Biochemist: The target is a glutaredoxin family protein from a Spirochaetota bacterium, and the binder is a nanobody, numbered sequentially rather than by an antibody scheme.

Target sequence: MIENITFTYRDGSHDAGNVTVYALSTCGHCKRALNFLDSNSVKYRFVYVDLLPSEEKNKLKDYLVQKSNMYVAFPFLVIDDNTFFTGFIEEEWRRMLKLEK

Starting nanobody: QVQLQESGGGLEQAGDSLRLSCAASGLTSDDTRDGWFRQAPGKEREFVAYIRLSDGSTYYTNSVKGRFTISRDNAKNTVYLQMNSLKPEDTAVYYCARLIIIRYPGGGLAERYWGQGTQVTVSS

Where do they meet?

Structural biologist: Every structure and binding outcome here comes from computation, not experiment. The site centres on a target strand, N82 to T86, with neighbouring loops and helices. The binder's CDR3 runs along it, with G108, A110 and R112 making backbone hydrogen bonds to target T86, F84 and N82, respectively. Binder Y104 and L109 rest against target F85, while binder R33, L99 and I101 gather around target loop residue N69.

Biochemist: Is L109V likely to harm binding?

Structural biologist: Yes, it is predicted to be harmful. The mutant has no reliable pose, so its contacts are unknown. Valine is shorter than leucine and may reach target F85 less well. The starting sequence remains the working design.

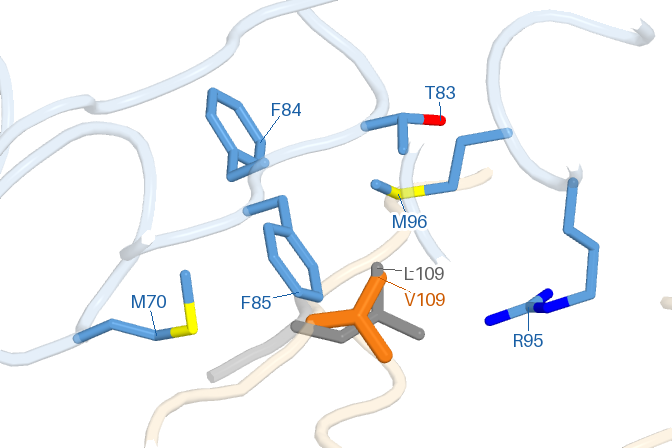
L109V near target T83, F85 and M96, with the old side chain gray, the new one orange and target residues blue. The close-ups each come from a single predicted structure, whose polar contacts are dashed; the text follows the consensus of the predictions, so the two can differ.

Biochemist: Is G108I expected to increase affinity?

Structural biologist: Yes, an increase is expected. Isoleucine keeps the backbone pairing with target T86, adds another hydrogen bond to it, and reaches target M70, although binder R33 and I101 stop leaning on target N69. A beta-branched side chain may suit this strand-like stretch better than flexible glycine. G108I enters the working design.

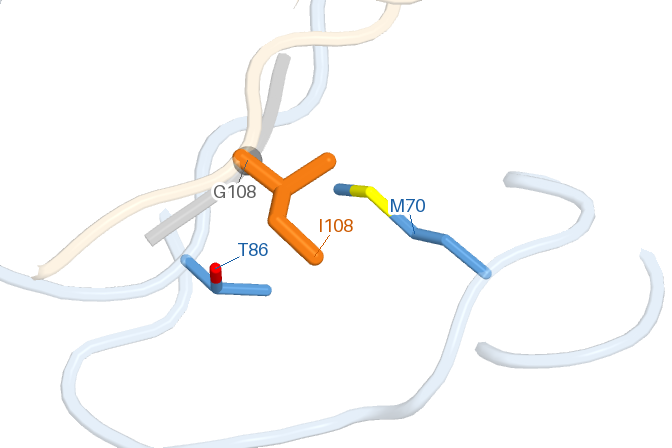
G108I beside target M70 and T86.

Biochemist: Does Y104R favour or disfavour binding?

Structural biologist: It is predicted to disfavour binding. In the working design, the tyrosine lies against target F85 and E92 and hydrogen-bonds to E92. Arginine might seem a natural partner for that glutamate, but the mutant cannot be placed with confidence. Losing nonpolar contact with F85 is a possible cause. Y104 stays.

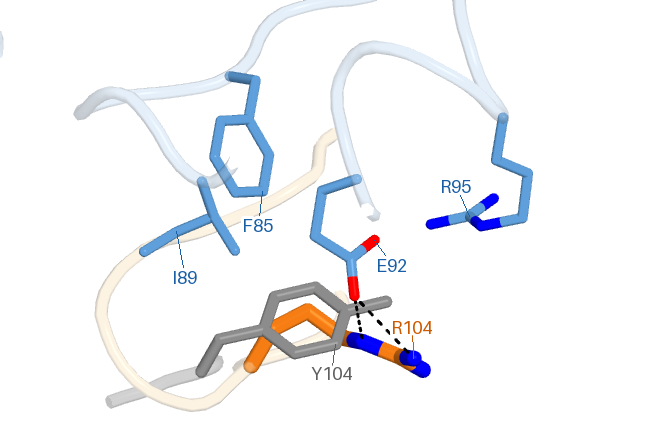
Y104R with target F85, I89, E92 and R95.

Biochemist: Is binding diminished in the L109F/E111Q mutant?

Structural biologist: No, predicted binding is enhanced. Phenylalanine keeps leucine's contacts with target F85 and M96 and extends to T83. Glutamine still touches target T83, as glutamate does, but adds hydrogen bonds to it and to the target's N82 backbone; its amide can donate where a carboxylate cannot. Binder R112 also settles against N82. Either change could be responsible, and both are kept.

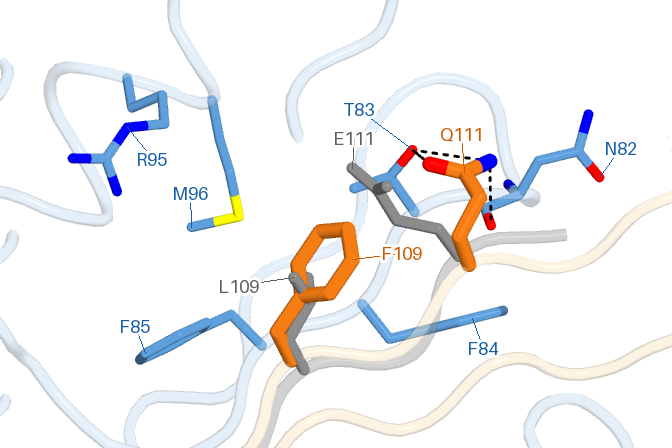
L109F/E111Q with target N82, T83, F85 and M96.

Biochemist: Is G107S/I108M likely to be harmful?

Structural biologist: Yes, the prediction is weaker binding. Where glycine only grazes the target, serine meets F85 and I89 and hydrogen-bonds to the T86 backbone. Methionine preserves isoleucine's contacts with target M70 and T86. These contacts do not explain the decline, and neither change is adopted.

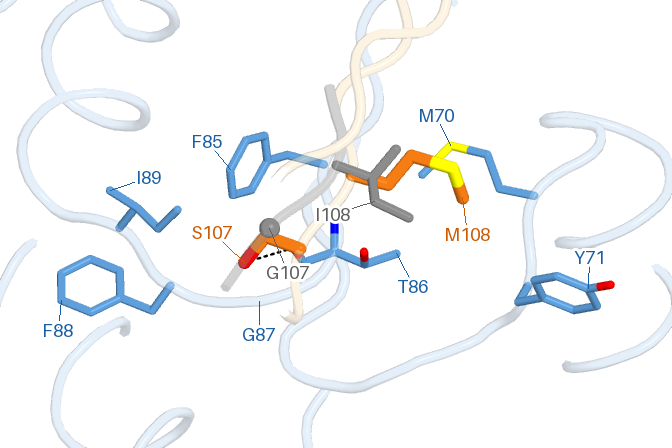
G107S/I108M with target M70, F85, T86 and I89.

Biochemist: Should we expect P105I/Q111F to raise affinity?

Structural biologist: No, a large decrease is expected, and no dependable pose emerges. Binder P105 only brushes target I89, whereas Q111 hydrogen-bonds to target N82 and T83, which a phenylalanine side chain cannot do. Replacing proline could also alter the loop's shape, so the blame cannot be divided. The working design stands.

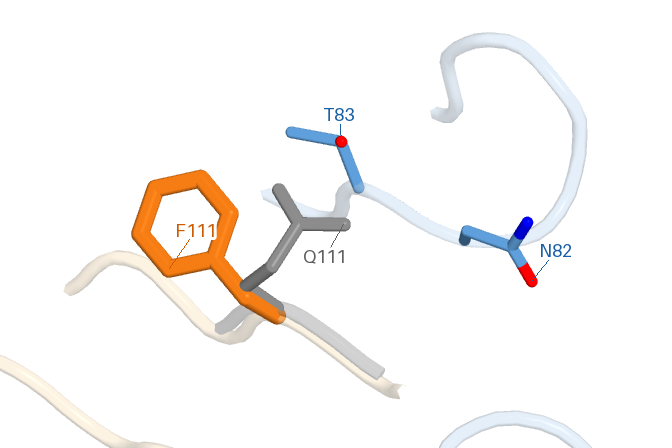
Q111F laid onto the earlier design's pose, beside target N82 and T83.

Biochemist: Comment on whether Y50V/Y104F favours or disfavours binding.

Structural biologist: In the predictions it does neither. In CDR2, valine gives up Y50's faint touch on target N69, and binder R33 loses its hydrogen bond to that residue's backbone. Phenylalanine at 104 drops the hydrogen bond to target E92 but lies against F85, I89 and E92. The tyrosine hydroxyl may be dispensable, although the changes could offset each other. Neither is kept.

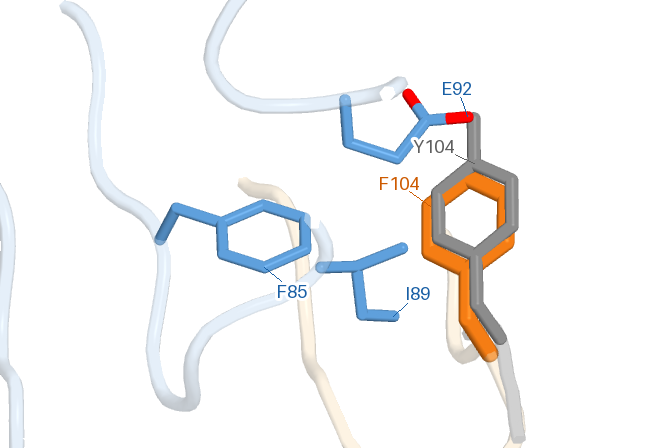
Y104F with target F85, I89 and E92.

Biochemist: Does L99T diminish binding?

Structural biologist: No, modelled binding is about the same. This CDR3 leucine rests on target N69, while the smaller threonine just skims S68 and N69. Framework E44 gains a hydrogen bond to target Y63, but binder W114 loses its bond to target N82, and binder F109 and Q111 no longer pack against target T83. Gains and losses may balance. L99 stays.

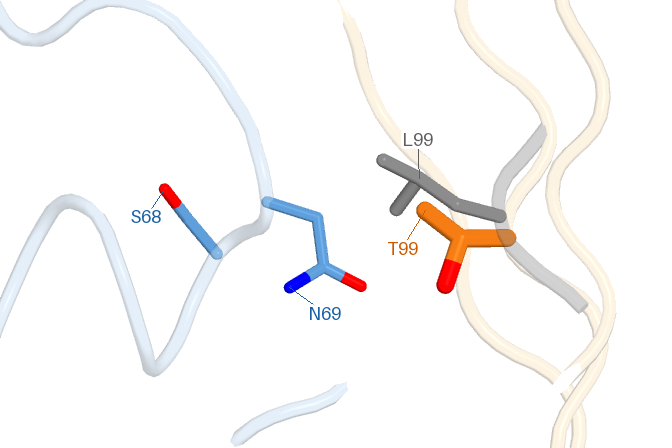
L99T beside target S68 and N69.

Biochemist: Is P105Y/F109T likely to hurt binding?

Structural biologist: Yes, severe harm is predicted, with no trustworthy pose. Threonine is probably too small and polar to replace a ring spanning target T83, F85 and M96. However, a bulky tyrosine also replaces the proline near target I89, so neither effect is isolated. Both changes are dropped.

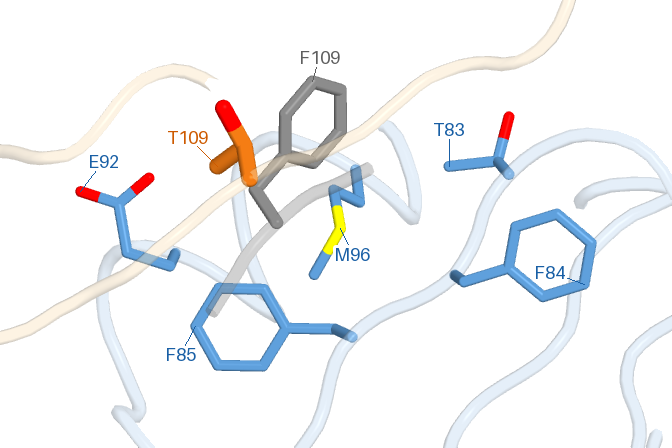
F109T laid onto the earlier design's pose, near target T83, F85 and M96.

Biochemist: Is I108G expected to increase affinity?

Structural biologist: No, a decrease is expected. Going back to glycine preserves the hydrogen bonds to target T86 but removes the contact with M70, and the pose shifts. Binder contacts around target N69 rearrange, with I101 arriving and L99 leaving, and binder Y104 loses its packing against target E92. A side chain at 108 seems to help seat the loop, so I108 stays.

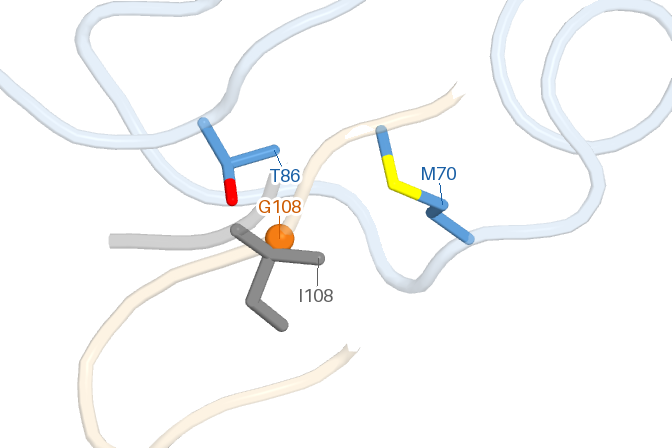
I108G beside target M70 and T86.

Biochemist: Does Y104L/P105R favour or disfavour binding?

Structural biologist: It is predicted to favour binding strongly. Leucine gives up the hydrogen bond to target E92, but keeps touching F85 and E92 and adds I89. Arginine, like proline, only grazes I89, and binder L99 gains contact with target F84. Leucine may fit this largely nonpolar patch well, but phenylalanine reaches the same residues in an earlier, neutral mutant, so contacts alone do not explain the size of the gain. Both changes join the working design and share the credit.

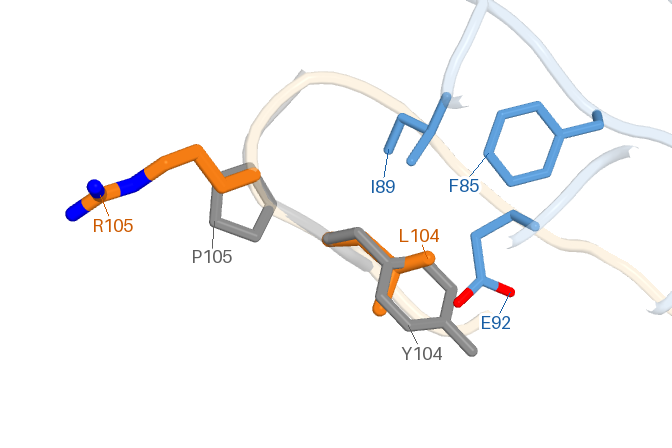
Y104L/P105R with target F85, I89 and E92.

Biochemist: Is binding diminished in the I108T mutant?

Structural biologist: No, computed binding is enhanced. Threonine makes the same contact with target M70 and the same hydrogen bonds to T86, so the contacts leave the gain unexplained. It remains beta-branched, and its more polar side chain may suit a partly exposed position. T108 is carried forward.

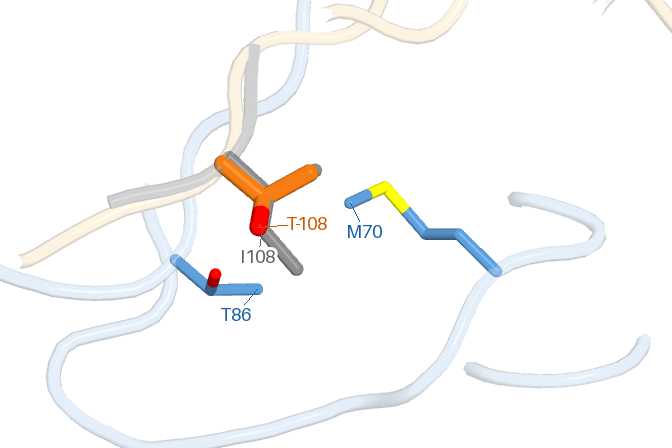
I108T beside target M70 and T86.

Biochemist: Is L104K/G106Y likely to be harmful?

Structural biologist: Yes, it is predicted to be very harmful. Lysine forms a salt bridge with target E92, but loses leucine's contacts with F85 and I89 and approaches the target's positively charged R95. Tyrosine leans on I89, replacing a glycine that skims target T86 to I89. Lost packing, repulsion or reduced loop flexibility could each contribute. Neither change is kept.

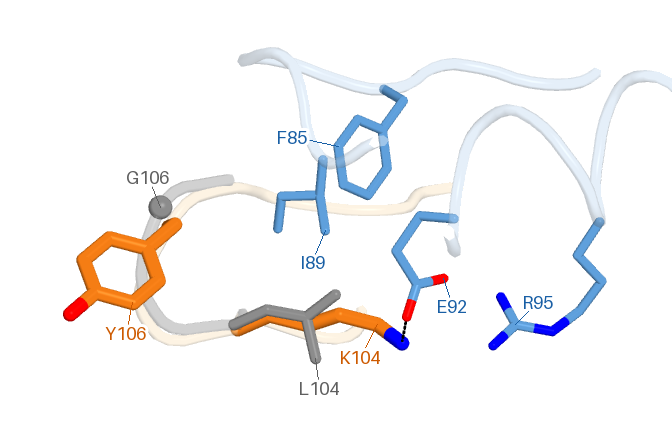
L104K/G106Y with target F85, I89, E92 and R95.

Biochemist: Would you expect higher affinity from S54I/F109L?

Structural biologist: No, lower affinity is expected. Binder position 54, in CDR2, makes no lasting target contact with either side chain. Leucine at 109 holds on to target F85 and M96 but loses T83. That makes F109L the likelier cause, though an indirect effect of S54I remains possible. The working design is unchanged.

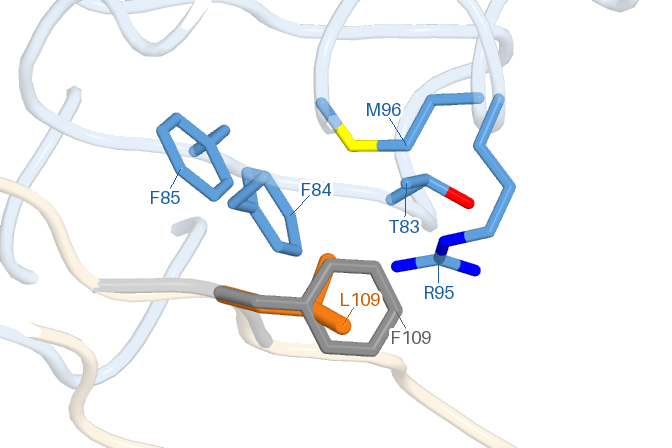
F109L with target T83, F85 and M96.

Biochemist: Comment on whether R33F favours or disfavours binding.

Structural biologist: It strongly disfavours predicted binding. This CDR1 arginine hydrogen-bonds to the backbone of target N69, whereas phenylalanine can only lie against that residue. Binder F47 and Y50 lose contact with N69, and binder E44 loses its hydrogen bond to target Y63. Binder R112 gains contacts with target D81 and F84 but nears the like-charged K67. The arginine at 33 may help organise this side of the interface, and it stays.

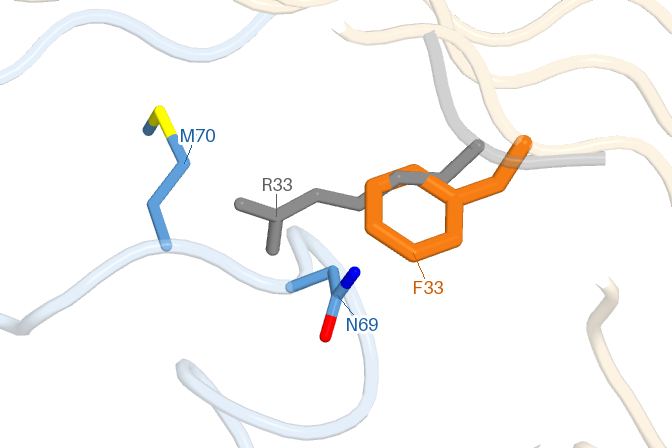
R33F beside target N69 and M70.

Biochemist: Is binding diminished with F109V?

Structural biologist: Yes, predicted binding is greatly diminished. Valine retains only target F85, losing the ring's contacts with T83 and M96. As a lone change, it supports the inference that this position needs a large hydrophobic side chain to reach from the target's strand to its helix. F109 stays.

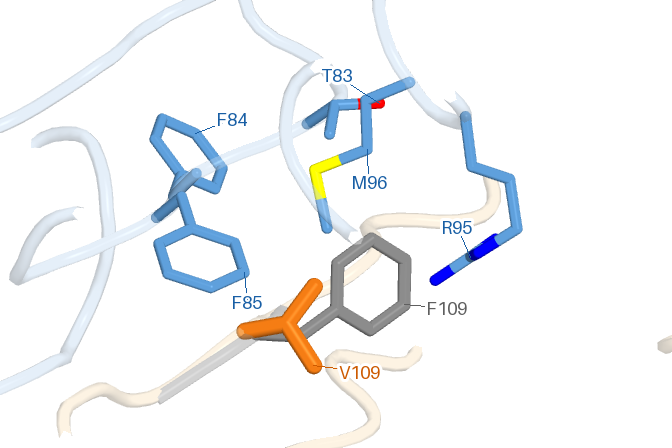
F109V with target T83, F85 and M96.

Biochemist: Which design comes out best overall?

Structural biologist: The one carrying Y104L/P105R/G108T/L109F/E111Q, all in CDR3. Its predicted binding is far better than the starting nanobody's, and its interface is modelled with confidence.

Final sequence: QVQLQESGGGLEQAGDSLRLSCAASGLTSDDTRDGWFRQAPGKEREFVAYIRLSDGSTYYTNSVKGRFTISRDNAKNTVYLQMNSLKPEDTAVYYCARLIIIRLRGGTFAQRYWGQGTQVTVSS

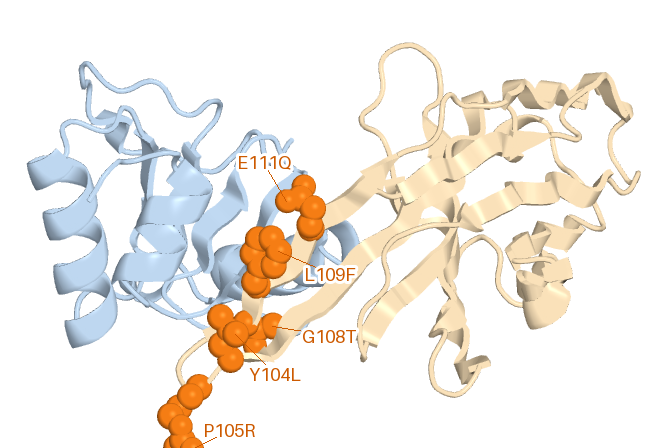
The whole final complex, with the target pale blue, the binder pale orange and side chains that differ from the start as orange spheres.

Biochemist: What does this target want from a binder?

Structural biologist: The predictions favour a CDR3 whose backbone pairs with target T86, F84 and N82 through binder positions 108, 110 and 112. At 108, they prefer a beta-branched residue touching target M70, threonine ahead of isoleucine. At 109, they prefer phenylalanine spanning target T83, F85 and M96. They also favour leucine at 104 against target F85 and I89, together with arginine at 105, and a hydrogen-bonding glutamine at 111, though none of those three is assessed alone. Outside CDR3, they favour keeping binder R33 bonded to the target's N69 backbone.

They argue against glycine at 108, smaller side chains at 109 and phenylalanine at 33. Positive charge at 104 also fares poorly despite the nearby target E92, which suggests that covering the nonpolar surface around target F85 matters more than gaining a salt bridge at its edge.